The target is a DUF3224 domain-containing protein from Gordonia.

Target sequence: MSTSSTSRTHSVTATFQVTSWNEEKIYTTDDRTVEISGVTYPARGFSRADVAYSYQGDVTGTGTLAYLLTYIEGADAPTAGFEAFEGSIDGHEGSLVLRHNGFHNATGVHETVEIVEGLGTGGLAAMRGHAEIDLAGHSDDGYPITFHYTME

Starting minibinder sequence: SDELARMRELIARLEELVRRFREAHNLPKPDGDAMRALLAEVQALSDEFRAILARRRARGEESPESEALEERLEAFHTRLSSTFLHEIKFPPGQ

Co-folded model of the target and the binder:
Amino acid sequence: MSTSSTSRTHSVTATFQVTSWNEEKIYTTDDRTVEISGVTYPARGFSRADVAYSYQGDVTGTGTLAYLLTYIEGADAPTAGFEAFEGSIDGHEGSLVLRHNGFHNATGVHETVEIVEGLGTGGLAAMRGHAEIDLAGHSDDGYPITFHYTME
Amino acid sequence: SDELARMRELIARLEELVRRFREAHNLPKPDGDAMRALLAEVQALSDEFRAILARRRARGEESPESEALEERLEAFHTRLSSTFLHEIKFPPGQ
């Protein structure tokens, strides 16, 4: 008798571009700031951002991320959010909600991204899994992301 | 002290590494490998700085100068972090 209940794990790669970023300061601990190329960031606090993604590769489509990000001097600064994805992952077409959890620091942005069970539609309804994001600066070819998933 | 002199030297070296990092970043096509290599050097020097500072604190040898140097280190790391985040928000050439 086959033990076909064991889900096969798949791994697919893609790139994404950030197509918009609209950020609003929510809280600062003091008035200190950091200026990069004429843009002012709080030194200590947190913001909310509306972020849009465009995906290419074995993942295609768009994402809309409701994002919270902290600013902390000299340390890992936590980030968190939920992304509404619409498109195709490895040929499975539909929508998902993705939970982002991570931090940014002097080496870049580092996140784990989890598929939220129960919020998928269409060909993505049975998909479970996660992805990793590790960004260390601008890339003209987009930012790499690897999805690891099963179909349940 | 020799420790304060070393801490000053480490901060001066770190400032130079950040300058080289910004140069690699500002190329028409940013040099990601160079940027990552420079970050590795930044981490090594920062670890040495923090080790010296920790030993001084254990001996009760805090001073206004060592506090000021530590603040410069922290601002330095904050600038790097904000630079990466800025690049994601505002890709070069946009």

All structures and outcomes here were computed, and none was measured in an experiment.

## Round 1: Position 91

Mutating binder Pro91 to Ser was predicted to diminish binding. The proline, in the loop after helix 3, had rested against target His138. The variant could not be placed reliably on the target, so the cause remained unclear, and the starting design stayed as the template.

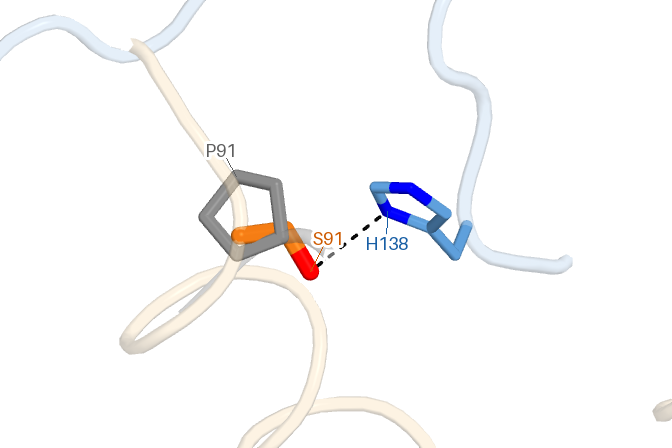
Pro91 to Ser beside target His138, with the old side chain gray, the new one orange and target residues blue. The close-ups each come from a single predicted structure, whose polar contacts are dashed; a bond that most other predictions lack is treated as absent in the text.

## Round 2: Positions 83 and 92

Together, Thr83 to Ile and Pro92 to Tyr were predicted to diminish binding. Thr83 in helix 3 had only grazed target Ile36, while Pro92 in the loop lay against target His138. With no dependable model of the new complex, neither mutation could be singled out, and both were dropped.

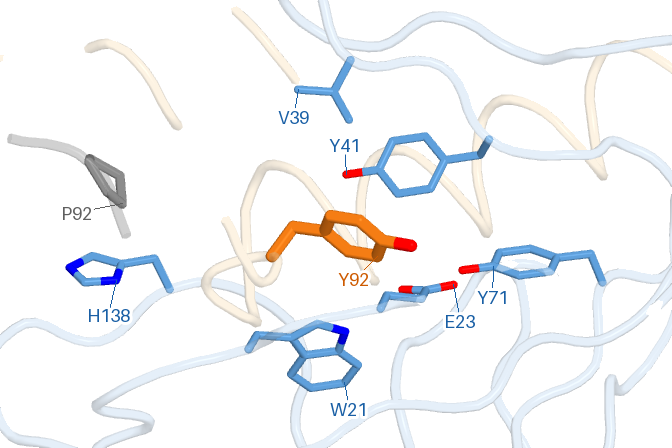
Pro92 to Tyr, overlaid on the template's pose, with target Trp21, Glu23, Val39, Tyr41, Tyr71 and His138.

## Round 3: Positions 85 and 86

Leu85 to Lys with His86 to Asp, both in helix 3, was predicted to diminish binding sharply. Leu85 had nestled against target Leu69, Tyr71 and His104. His86 had touched target Ile36, Ser37 and Val39 and hydrogen-bonded to Tyr41. The variant's placement was uncertain, but burying charges on this largely hydrophobic surface would probably be costly. The template stood.

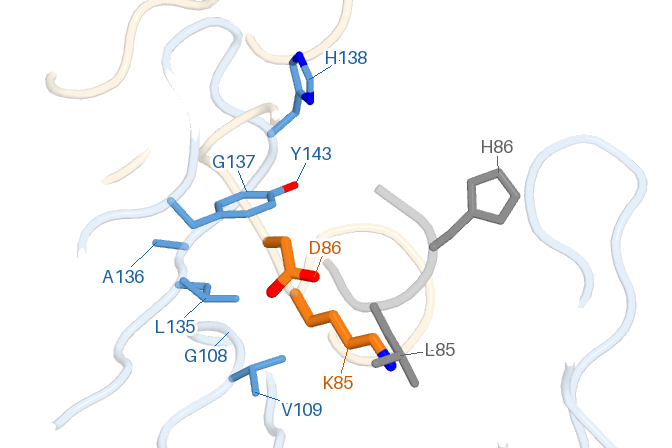
Leu85 to Lys and His86 to Asp, overlaid on the template's pose, with target residues including Val109, Leu135, His138 and Tyr143.

## Round 4: Positions 73 and 82

Leu73 to Arg and Ser82 to Leu, both in helix 3, were predicted to boost binding greatly. Leu73 had lacked a consistent partner, whereas arginine reached the backbone of target Gly74 with a hydrogen bond. Ser82 had met only target Ile36, but leucine also engaged Val34, Tyr41 and Tyr71, plausibly covering a hydrophobic patch too broad for serine. Binder His77 also settled against target Gly74 and Ala75. Either mutation could have driven the gain, and both entered the template.

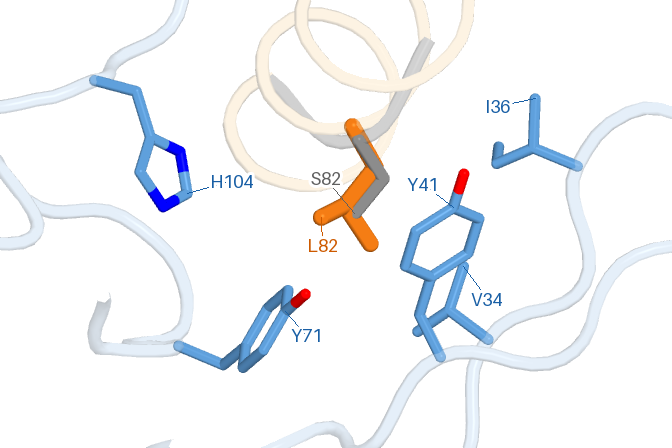
Ser82 to Leu with target Val34, Ile36, Tyr41, Tyr71 and His104.

## Round 5: Positions 86 and 89

Predicted binding was essentially unchanged by His86 to Asn plus Lys89 to Tyr. Asparagine kept the hydrogen bond to target Tyr41, though it let go of Ser37 and Val39. At the end of helix 3, tyrosine gave up lysine's salt bridge to target Glu23, stayed on Trp21 and picked up Val18. Gains and losses may have balanced, and the template was kept.

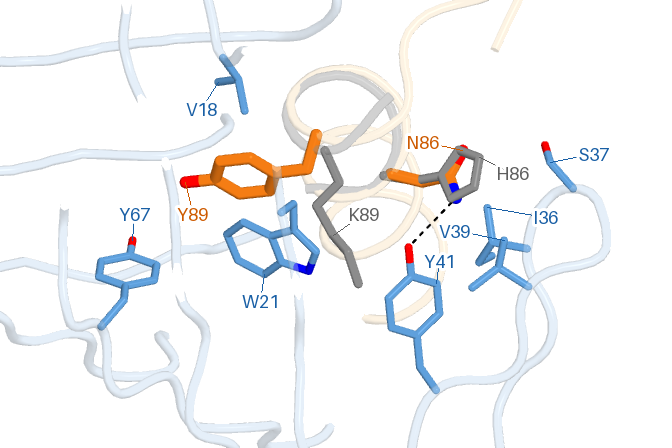
His86 to Asn and Lys89 to Tyr with target residues including Val18, Trp21, Ile36 and Tyr41.

## Round 6: Positions 80 and 87

Shortening two helix 3 side chains, Leu80 to Val and Glu87 to Asp, was predicted to boost binding. Valine sat on target Ala106 as leucine had, while aspartate lost glutamate's hydrogen bond to the backbone of target His138. These local changes did not explain the gain, although binder Arg36 newly met target Ala136, perhaps reflecting a small shift in seating. Both mutations were carried forward.

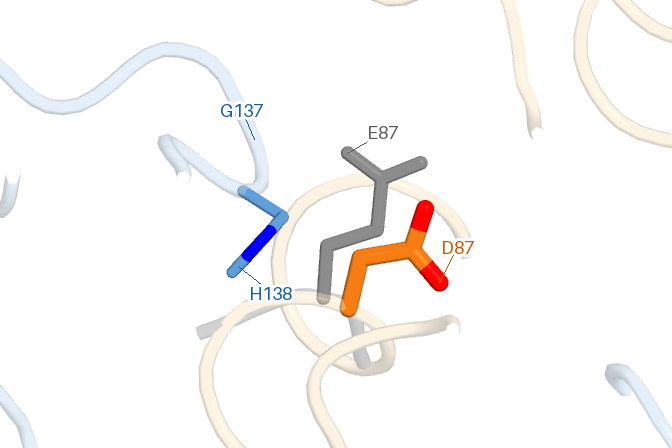
Glu87 to Asp with target Gly137 and His138.

## Round 7: Positions 25 and 88

His25 to Ser in helix 1, paired with Ile88 to Met in helix 3, was predicted to diminish binding. His25 had skimmed target Ser37, whereas serine met Ala136 and hydrogen-bonded to the Gly137 backbone. Methionine kept target Leu135 but exchanged Val109 and Gly137 for Trp21 and Tyr143. Branched isoleucine may have fitted better than flexible methionine, though the mutations were not separated. Neither was kept.

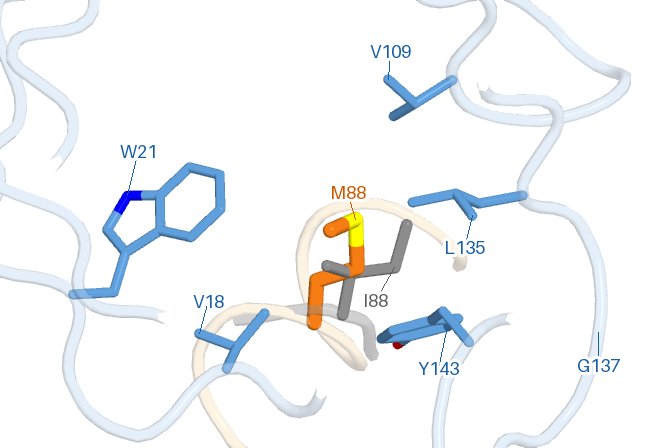
Ile88 to Met with target Val18, Trp21, Val109, Leu135, Gly137 and Tyr143.

## Round 8: Positions 87 and 89

Combining Asp87 to Leu with Lys89 to Tyr was predicted to diminish binding severely. Leucine leaned on target His138, which aspartate had hardly reached. Tyrosine forfeited the salt bridge to target Glu23 and a hydrogen bond to Tyr71. Since Tyr89 had been tolerated in round 5, the cost may have come from Leu87 or from the tyrosine's changed context. The template was retained.

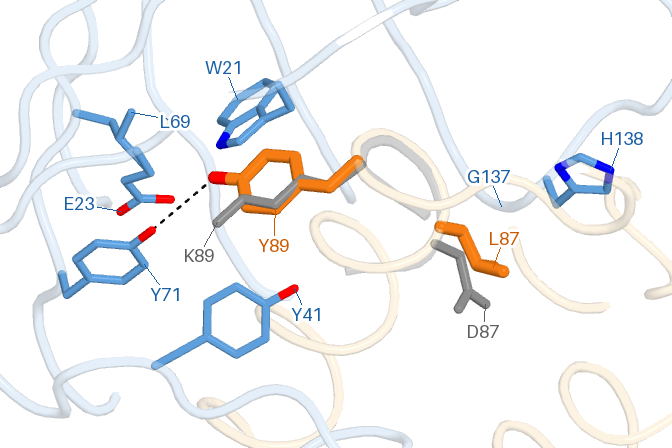
Lys89 to Tyr and Asp87 to Leu with target residues including Trp21, Glu23, Tyr41, Tyr71 and His138.

## Round 9: Positions 73 and 82

Arg73 to Ser and Leu82 to Tyr were predicted to diminish binding. Serine lost arginine's hold on target Gly74. Tyrosine kept leucine's partners and added target His104, along with hydrogen bonds to the backbone at Ala43 and Ile72. Either those additions could not offset the missing arginine, it seemed, or the larger ring had its own cost. Both mutations were set aside.

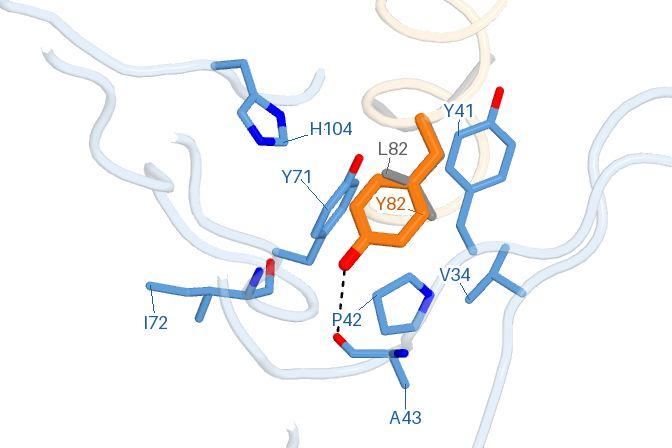
Leu82 to Tyr with target residues including Val34, Tyr41, Ala43, Tyr71, Ile72 and His104.

## Round 10: Positions 78 and 86

Making Thr78 to Ser and His86 to Glu in helix 3 was predicted to diminish binding. Serine stayed against target Glu73 but lost the hydrogen bond to the Gly74 backbone. Glutamate bonded to target Ser37 while giving up histidine's packing and its bond to Tyr41. Either loss could have mattered, and the template stayed.

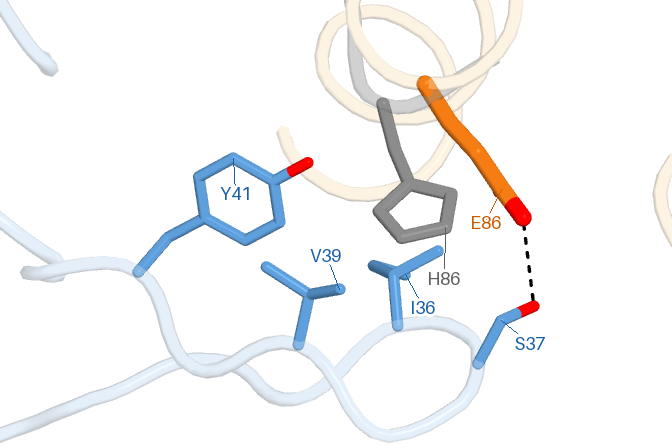
His86 to Glu with target Ile36, Ser37, Val39 and Tyr41.

## Round 11: Positions 73 and 81

Arg73 to Ser, this time with Ser81 to Thr, was predicted to diminish binding. Position 73 again released target Gly74, as did binder His77. Farther along helix 3, threonine traded serine's hydrogen bonds with target His104 and the Asn105 backbone for one to the Ala106 backbone. The parallel with round 9 suggested that arginine mattered, without isolating it. Neither mutation was adopted.

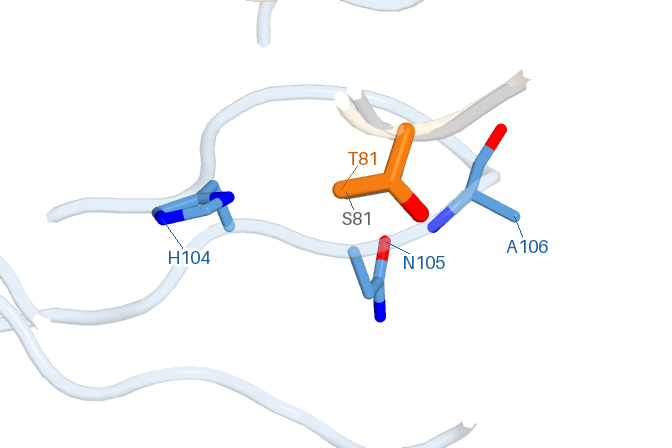
Ser81 to Thr with target His104, Asn105 and Ala106.

## Round 12: Positions 81 and 91

Ser81 to Met with Pro91 to Ser left predicted binding about level. Methionine lay against target His104 and Asn105 without serine's hydrogen bonds, and the binder's loop loosened from target His138. Because Pro91 to Ser alone had been unfavorable, methionine may have compensated, or this template may have relied less on the loop. The template did not change.

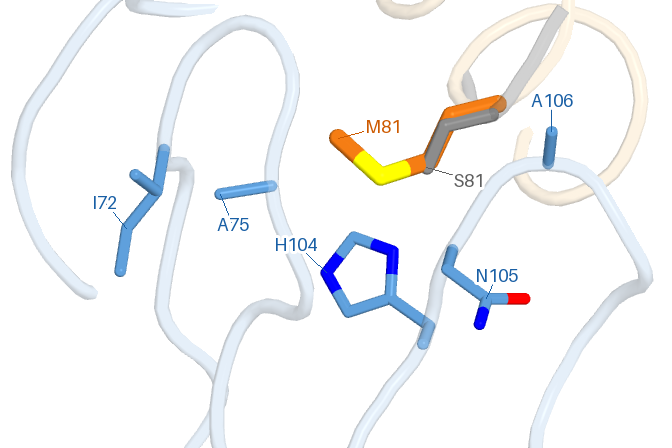
Ser81 to Met with target Ile72, Ala75, His104, Asn105 and Ala106.

## Round 13: Positions 80 and 86

Val80 to Ile and His86 to Arg were predicted to diminish binding greatly. Isoleucine kept valine's contact with target Ala106. Arginine still touched target Ile36, Ser37 and Val39, but engaged Tyr41 only through a backbone hydrogen bond, and binder Arg73 came away from target Gly74. A long, charged side chain at 86 seemed the likelier cause. Both mutations were discarded.

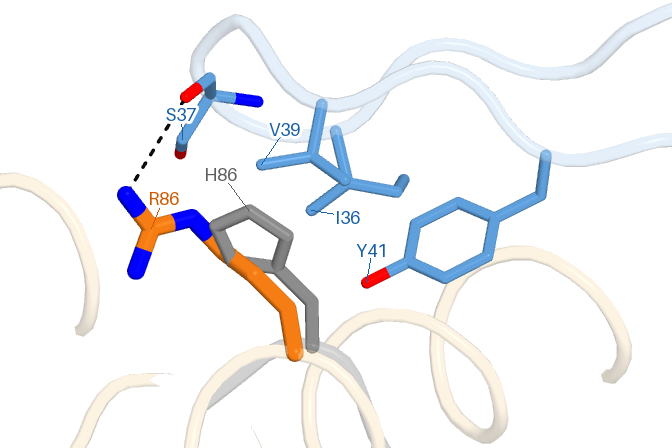
His86 to Arg with target Ile36, Ser37, Val39 and Tyr41.

## Round 14: Position 36

Arg36 to Thr in helix 2 made no appreciable difference to predicted binding. Arginine had hydrogen-bonded to the target backbone at Ala136 and His138, while threonine simply touched Gly137. Those bonds apparently added little, or new contacts elsewhere made up for them. The template kept arginine.

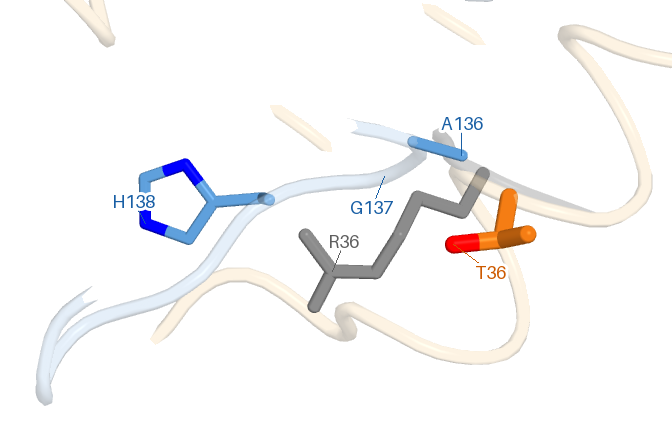
Arg36 to Thr with target Ala136, Gly137 and His138.

## Round 15: Position 39

Leu39 to Gly in helix 2 was predicted to boost binding greatly. Leucine had pressed on target Thr107, whereas glycine only brushed Ala106 and Thr107. About a helical turn away, binder Val42 and Gln43 now met target Ala106, and Gln43 hydrogen-bonded to target Asn105. Removing the side chain probably let helix 2 approach more closely, outweighing glycine's usual cost in a helix. The mutation joined the template.

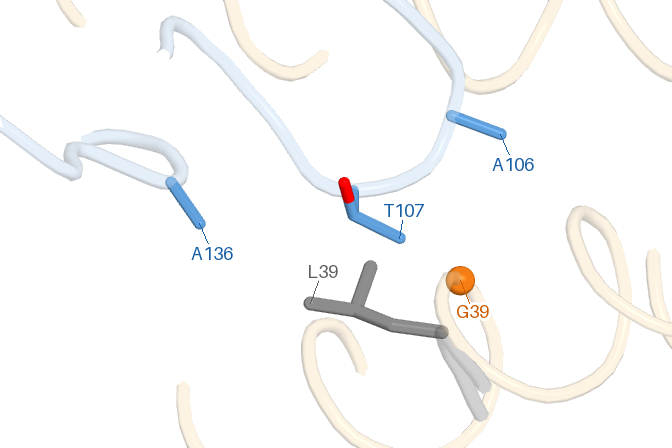
Leu39 to Gly with target Ala106, Thr107 and Ala136.

## What this target wants

The best design overall carried Leu39 to Gly, Leu73 to Arg, Leu80 to Val, Ser82 to Leu and Glu87 to Asp. It was predicted to bind far better than the start, with a confidently modelled interface.

Final sequence: SDELARMRELIARLEELVRRFREAHNLPKPDGDAMRALGAEVQALSDEFRAILARRRARGEESPESEALEERREAFHTRVSLTFLHDIKFPPGQ

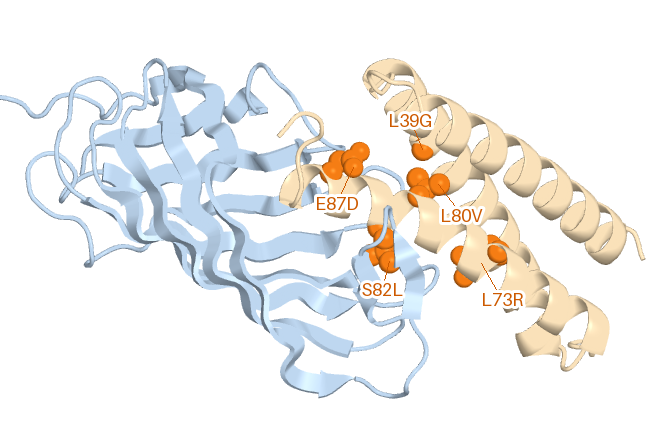
The final complex, with the target pale blue, the binder pale orange and side chains that differ from the start as orange spheres.

The predictions favored an interface carried by a hydrophobic face of helix 3. Binder Leu82 covered target Val34, Ile36, Tyr41 and Tyr71, and Phe84 lay across target Ala106 to Gly108, Ala136 and Gly137. Binder Leu85 met target Trp21, Leu69 and Tyr71, while Ile88 met target Trp21 and Leu135.

Around that face, they favored a long hydrogen-bond donor at binder position 73 for the backbone of target Gly74, and histidine, or possibly asparagine, at 86 for target Tyr41. The shorter Val80 and Asp87 were favored as a pair. The clearest single preference was for minimal bulk at 39. The polar contacts of binder Arg36, Ser81 and Lys89 appeared replaceable in some settings.

The predictions argued against lysine at 85, aspartate, glutamate or arginine at 86, serine at 73, leucine at 87 and methionine at 88, although each was seen only alongside another mutation. Keeping the loop prolines against target His138 also looked safer than replacing them.